The target is the FAD-binding FR-type domain of nitrate reductase [NADH] 1 from Zea mays.

Target sequence: REKIHCRLVGKKELSRDVRLFRFSLPSPDQVLGLPIGKHIFVCASIEGKLCMRAYTPTSMVDEIGHFDLLVKVYFKNEHPKFPNGGLMTQYLDSLPVGSYIDVKGPLGHVEYT

Starting minibinder sequence: GEAELREKDIAFLEFSRQMFAAQLVILMLYMRRKGFSKKEKKKEFKKKRKKLKKEFKKYLKKHPKYVPDEDYFLSQFDDFADILEKDLLK

Predicted starting complex, target first:
């Protein structure tokens, strides 16, 4: 519900463009508590614009102290239909270990209209 | 602008792919916790993957505004599922 600050504590390259990011929760005894069918929003200011994107964590709901995101990075100039790629995924890939992101959720539904 | 629509398209792709692909990750973690054999995990993963791809395709068809290239979106689900399947068999 409220934004929480989560620290990037691990980054693993599974392929050229897929990353497993591990984020710690603010308290080591905290759980994210994400029920099946729910998601979080990752929030960041990117190039002076507030950017919010929905992600479904790839860690079990009962994981303590952290959660994982399995993210495909959409690089600039690699997809003819998407020349700029993905703003948030490039931002996440740019973060050094120790950086923070803001997270909201868990939330039920994201409607696209 | 055209560039704004492209950011929205990528945002929609990430969300929609993850909504279906995360179910594969959750299945994978569930099977590990329950002690499924390697053969059982492969069978159940392939079955779920096939079902989810069909559901993903149906979902994409309901949102044509954000889906400029259905085949590309479907390929992104397959690429992700391929990585998961490879990891599952390790």

All structures and effects on binding described here were predicted by computation, and none was measured.

## Design 1: Asp9Gln

Our model suggested that Asp9Gln enhanced recognition of the target. This position on the binder's first helix rested against target Phe82 both before and after the loss of its negative charge. Elsewhere, binder Pro68 met target Lys81, but binder Arg6 also drew near that like-charged lysine, and binder Glu7 lost its hydrogen bond to the backbone of target Leu87. These mixed changes did not clearly explain the gain. The variant became the working design.

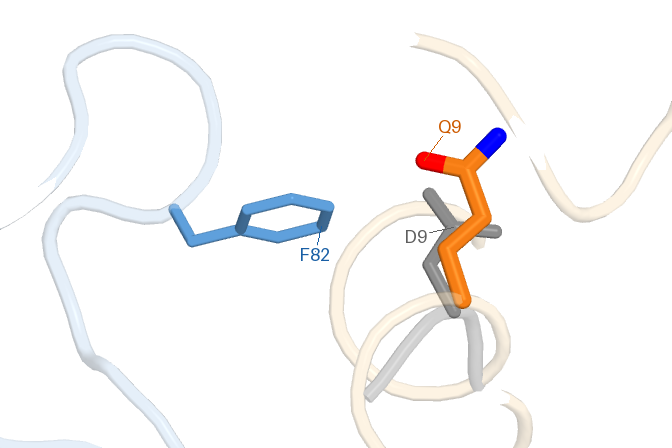
Asp9Gln beside target Phe82, with the old side chain in gray, the new one in orange and the target in blue. Here and below, any dashes link polar atoms that lie close in one sampled model; the description keeps to bonds found in a majority of the models.

## Design 2: Leu13Ser/Pro68Trp

According to the structural model, Leu13Ser/Pro68Trp probably decreased binding. On helix 1, serine exchanged the leucine's packing against target Tyr74 for a hydrogen bond, and binder Ile10 lost touch with target Tyr74 and Gly86. In the binder's loop, tryptophan met target Lys81 and Phe82, as proline had. Thinner nonpolar cover over the tyrosine may have been the cost, although neither substitution was tested alone.

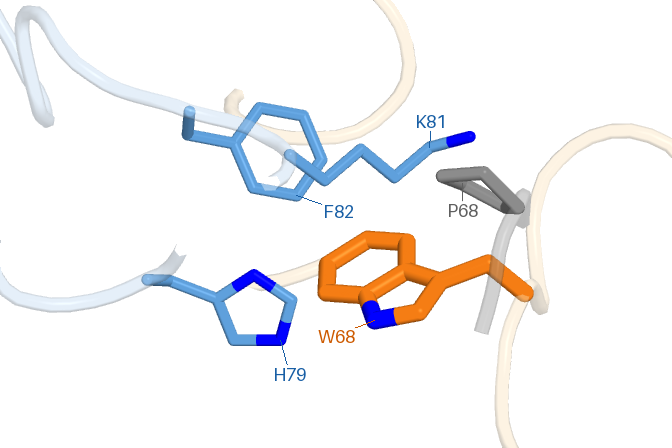
Pro68Trp with target His79, Lys81 and Phe82.

## Design 3: Gln18Asn

Gln18Asn seemed to diminish predicted affinity. From the middle of helix 1, the glutamine had lain against target Tyr55 and hydrogen-bonded to the backbone of target Thr56. Asparagine, a methylene shorter, bonded to the backbone of target Ala54 instead. The binder shifted, and its Arg33 lost the salt bridge to target Asp62, so the shorter reach may have been felt well along the helix.

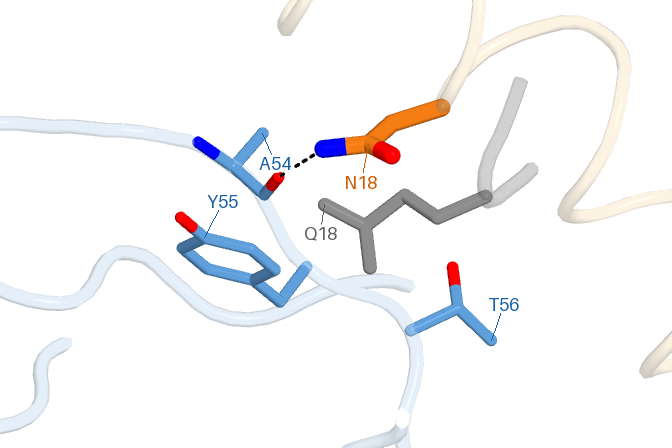
Gln18Asn with target Ala54, Tyr55 and Thr56.

## Design 4: Met19Leu/Phe20Leu/Lys58Ser

Under Met19Leu/Phe20Leu/Lys58Ser, the computed affinity moved downward. Binder position 19 only grazed target Thr56 with either side chain, while its neighbor at 20 and position 58 on helix 2 made no lasting contact. Binder Arg33 and Gln76 lost some packing, but other contacts formed, and the interface offered no clear explanation.

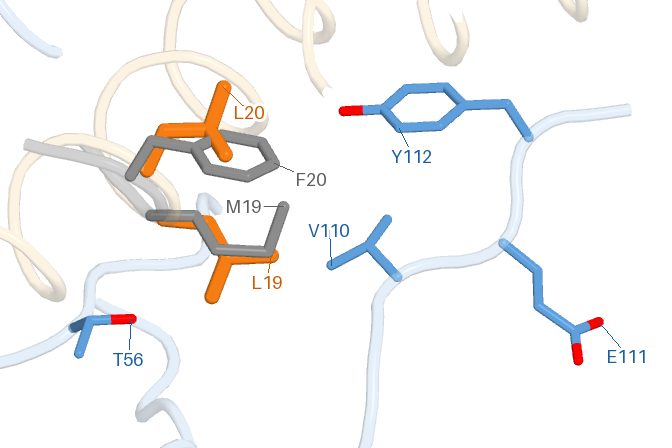
Met19Leu and Phe20Leu with target Thr56, Val110, Glu111 and Tyr112.

## Design 5: Glu14Met

Once Glu14Met was introduced, the modelled binding probably became weaker. The glutamate on helix 1 had sat against target Tyr74 and Thr89. Methionine kept the tyrosine contact but left the threonine for target Arg53, and binder Gln18 came away from target Tyr55. These fairly polar surroundings may have suited a carboxylate better than a thioether.

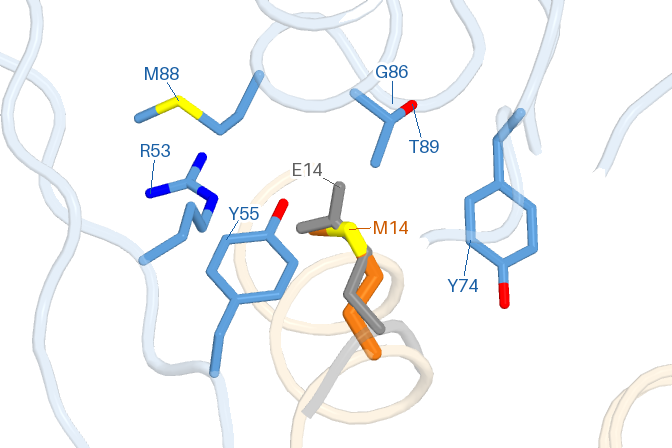
Glu14Met among target Arg53, Tyr55, Tyr74 and Thr89.

## Design 6: Arg33Asn

Our model suggested that Arg33Asn probably hindered recognition. Near the end of helix 1, arginine had lain along target Met60 and formed a salt bridge with target Asp62. The short, neutral asparagine only brushed the methionine and could not preserve the ion pair, a plausible reason for a decline.

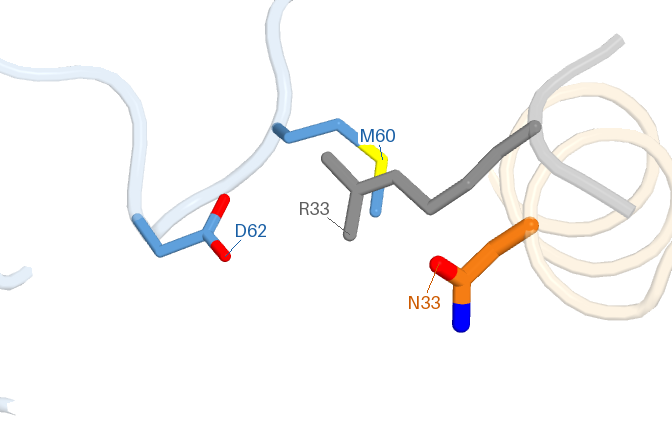
Arg33Asn with target Met60 and Asp62.

## Design 7: Phe20Ile/Ile83His

According to the structural model, Phe20Ile/Ile83His decreased binding. Binder position 20 went from no stable contact to a glancing one with target Tyr112. On helix 3, Ile83 had fitted against target Ser15 and Val18, whereas the more polar histidine retained only the valine. The bridge from binder Arg33 to target Asp62 also disappeared. Either loss could have mattered, and the working design still carried only Asp9Gln.

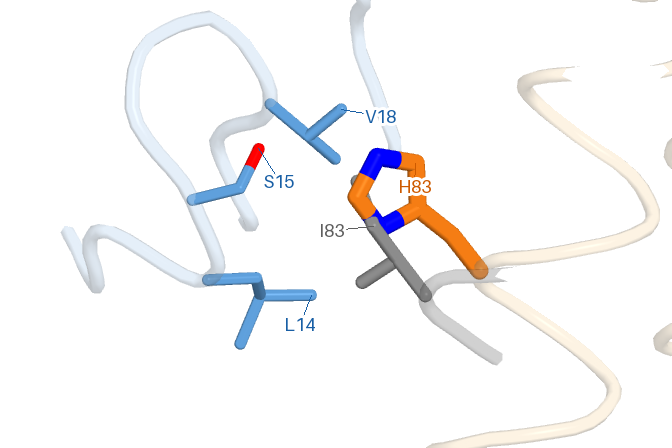
Ile83His with target Leu14, Ser15 and Val18.

## Design 8: Arg17Leu/Gln76Glu

Arg17Leu/Gln76Glu seemed to enhance predicted affinity. On helix 3, glutamate turned the glutamine's hydrogen bond with target Lys72 into a salt bridge, taking over that role from binder Asp79. It also hydrogen-bonded to target Tyr74, as binder Arg17 had done from helix 1, while the new Leu17 only skimmed the lysine and tyrosine. Binder Glu14 gained hydrogen bonding to target Thr89 as well.

Removing a positive charge and adding a negative one near the target lysine plausibly worked together, although their shares could not be separated. Both substitutions joined the working design.

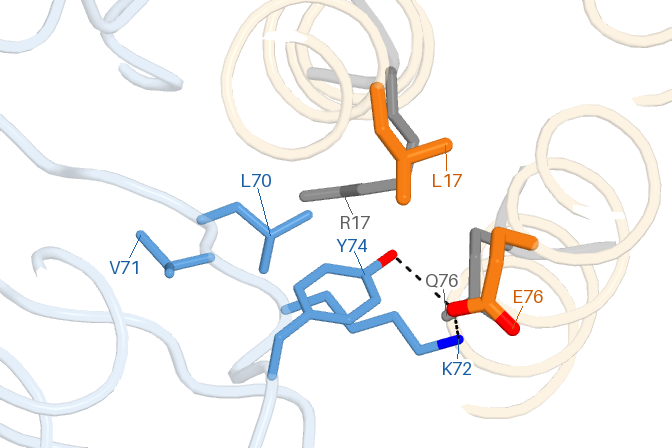
Gln76Glu and Arg17Leu with target Leu70, Val71, Lys72 and Tyr74.

## Design 9: Glu14Leu/Tyr72His

Under Glu14Leu/Tyr72His, the expected affinity moved slightly downward. Leucine still touched target Tyr74 but gave up the glutamate's contact with target Gly86 and its hydrogen bonds to the side chain and backbone of target Thr89. On helix 3, histidine lost the tyrosine's packing against target Phe82 while forming hydrogen bonds to target Tyr74 and His79. Those new bonds may have partly offset the losses.

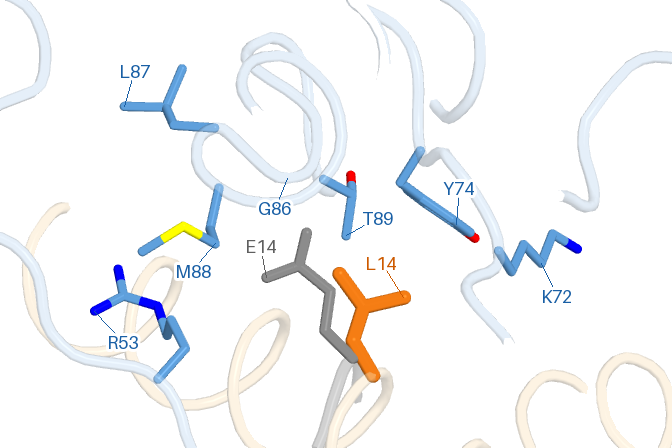
Glu14Leu among target Arg53, Tyr74, Gly86 and Thr89.

## Design 10: Phe15Thr/Gln18Asn/Ile83Ala

With Phe15Thr/Gln18Asn/Ile83Ala in place, the design was predicted to be a weaker binder. On helix 1, position 15 moved from target Ala54 to Arg53, and Asn18 preserved the hydrogen bonds to the backbone of target Thr56 and Leu70. Ala83 reached target Val18 but no longer Leu14 or Ser15, and binder Glu76 lost its hydrogen bond to target Tyr74. Reduced packing at position 83 was a reasonable suspect, though it was not isolated.

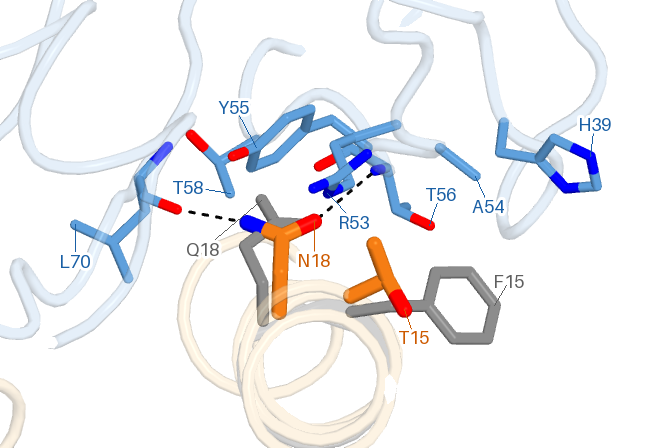
Gln18Asn and Phe15Thr with target Arg53, Ala54, Tyr55, Thr56 and Leu70.

## Design 11: Arg33Tyr

Our model suggested that Arg33Tyr hindered recognition. Tyrosine found no stable partner to replace target Met60 and Asp62. The binder changed its seating, and its Glu14 and Gln18 lost hydrogen bonds to the backbone of target Thr89 and Thr56, respectively. Taken with Arg33Asn, this implied that a long, positive side chain helped secure this end of helix 1.

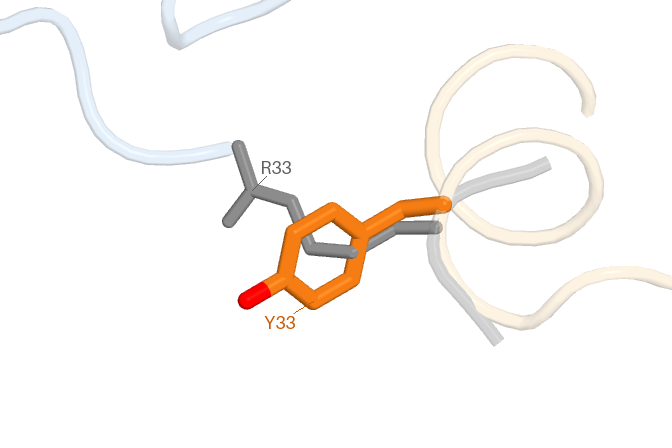
Arg33Tyr, with the old binder superimposed on the new pose.

## Design 12: Leu13Ile/Phe15Asn/Leu84Ile

According to the structural model, Leu13Ile/Phe15Asn/Leu84Ile left binding essentially unaffected. The isoleucines kept the leucines' nonpolar contacts, with target Tyr74 from helix 1 and target Leu70 from helix 3. Asn15 scarcely reached target Ala54, where phenylalanine had rested, hinting that the ring contributed little. None of these substitutions was carried forward.

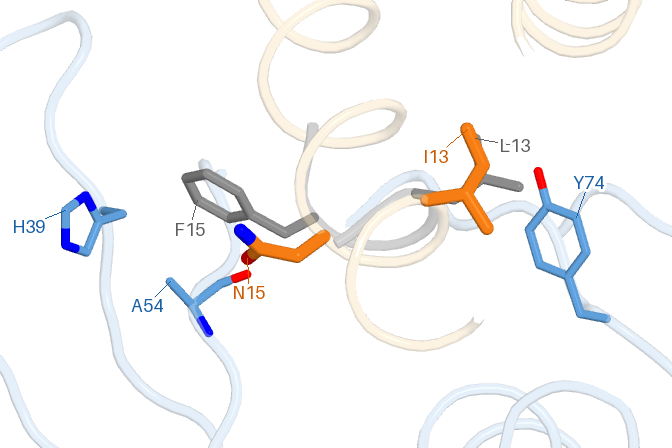
Phe15Asn and Leu13Ile with target His39, Ala54 and Tyr74.

## Design 13: Val25Leu/Tyr72Gln

Val25Leu/Tyr72Gln seemed to leave predicted affinity about intact. The longer leucine on helix 1 kept the contact with target Thr58 and extended to target Leu70. Glutamine, meanwhile, gave up the tyrosine's packing against target His79 and Phe82. A gain and a loss may have cancelled, or both may have been minor, and the working design was unchanged.

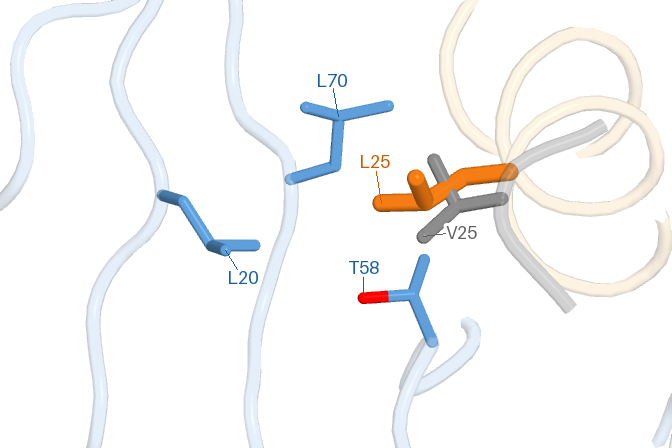
Val25Leu with target Leu20, Thr58 and Leu70.

## Design 14: Glu7Phe/Pro68Ile/Phe80Tyr

Under Glu7Phe/Pro68Ile/Phe80Tyr, the computed affinity fell. Early in helix 1, phenylalanine removed the salt bridge to target Arg53 and made no lasting contact in return. In the binder's loop, Ile68 touched target Phe82 as well as Lys81. On helix 3, Tyr80 kept the ring's contacts with target Val18, Leu70 and Lys72 and added a hydrogen bond to that leucine's backbone. The lost ion pair, or the cost of burying a hydroxyl, may have outweighed these additions.

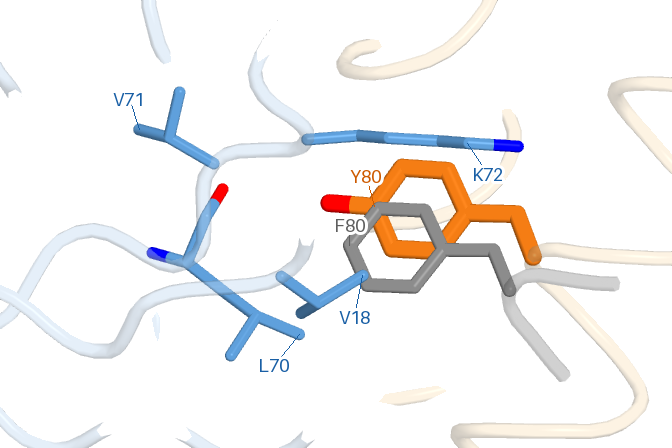
Phe80Tyr with target Val18, Leu70, Val71 and Lys72.

## Design 15: Gln18Asn

Once Gln18Asn was introduced into the working design that now held Leu17 and Glu76, the modelled binding became neither appreciably tighter nor weaker. Asparagine lost the packing against target Thr56 but stayed against Tyr55 and kept the hydrogen bonds to the target backbone at Thr56 and Leu70. Unlike in design 3, the binder held its position, so the shorter amide appeared acceptable when those bonds survived. This also strengthened the suspicion of Ile83Ala in design 10. Gln18 was retained.

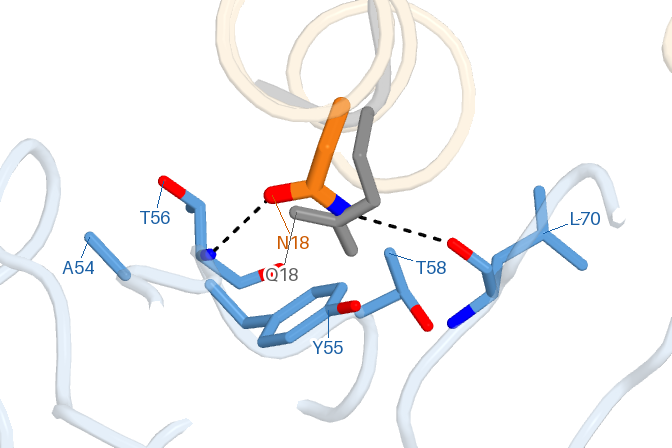
Gln18Asn with target Tyr55, Thr56, Thr58 and Leu70.

## Design 16: Phe15Glu

Our model suggested that Phe15Glu had little effect on recognition. In place of the ring's packing against target Ala54, glutamate hydrogen-bonded to that residue's backbone and leaned on target Arg53. As a lone substitution, it gave more direct evidence that position 15 did not need an aromatic side chain. It was not adopted.

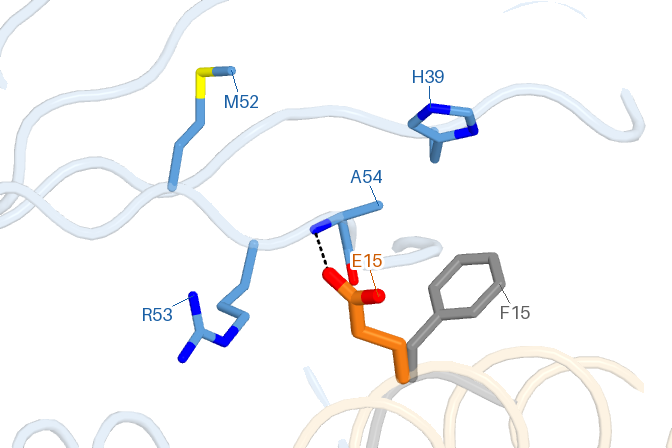
Phe15Glu with target His39, Met52, Arg53 and Ala54.

## Design 17: Phe15Thr/Leu29Asn/Phe80Ala

According to the structural model, Phe15Thr/Leu29Asn/Phe80Ala increased binding. Thr15 again traded target Ala54 for Arg53. Farther along helix 1, Asn29 kept the leucine's contact with target Met60 and added a hydrogen bond to the backbone of target Thr58. Ala80 surrendered the ring's packing against target Val18 and Leu70 and only grazed Lys72. The new hydrogen bond was an attractive explanation, but no variant isolated it. All three substitutions entered the working design.

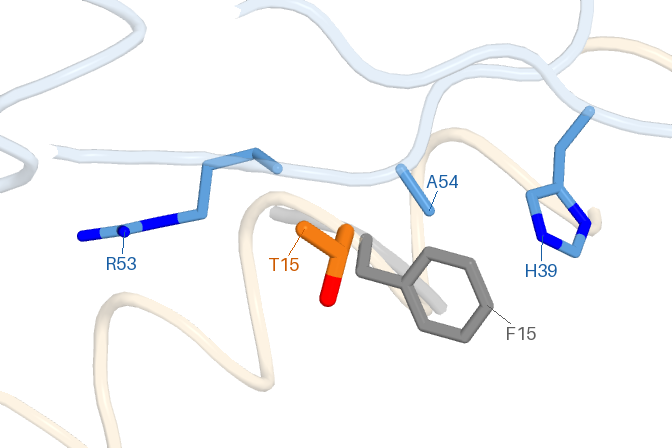
Phe15Thr with target His39, Arg53 and Ala54.

## What the predictions favored

Design 17 was the best overall, carrying Asp9Gln/Phe15Thr/Arg17Leu/Leu29Asn/Gln76Glu/Phe80Ala. It was predicted to bind far better than the starting design, with a confidently modelled interface.

Final sequence: GEAELREKQIAFLETSLQMFAAQLVILMNYMRRKGFSKKEKKKEFKKKRKKLKKEFKKYLKKHPKYVPDEDYFLSEFDDAADILEKDLLK

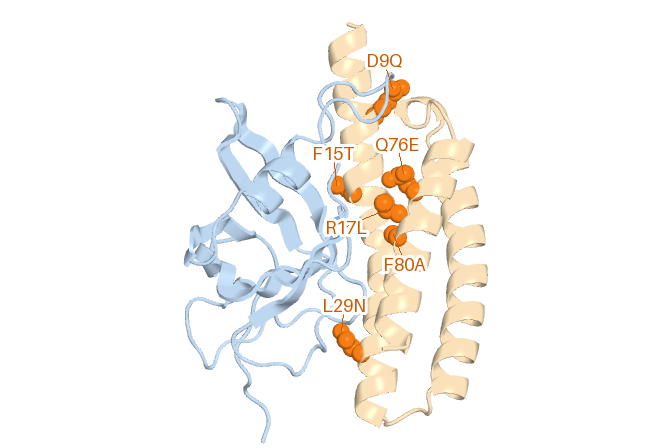
The whole final complex, with the target in pale blue, the binder in pale orange and side chains that differ from the start as orange spheres.

The predictions favored a first helix that offered polar groups to the target's backbone. That meant glutamate at binder position 14 for target Thr89, an amide at 18 for target Thr56 and Leu70, and possibly asparagine at 29 for target Thr58. Glutamine was the safer amide at 18, and it was also preferred to aspartate at 9, beside target Phe82. Complementary charges appeared to help, with binder Arg33 facing target Asp62, and binder Glu76, accompanied by a neutral Leu17, facing target Lys72.

Around these polar contacts, the favored designs kept aliphatic side chains at binder positions 10 and 13 against target Tyr74, at 83 against target Leu14, Ser15 and Val18, and at 84 against target Leu70. Aromatic rings at binder positions 15 and 80 were dispensable.

The predictions argued against replacing binder Arg33 with a neutral residue and, more tentatively, against a nonpolar side chain at 14. Serine at 13, histidine or alanine at 83 and phenylalanine at 7 also looked best avoided, although each was seen only alongside other substitutions.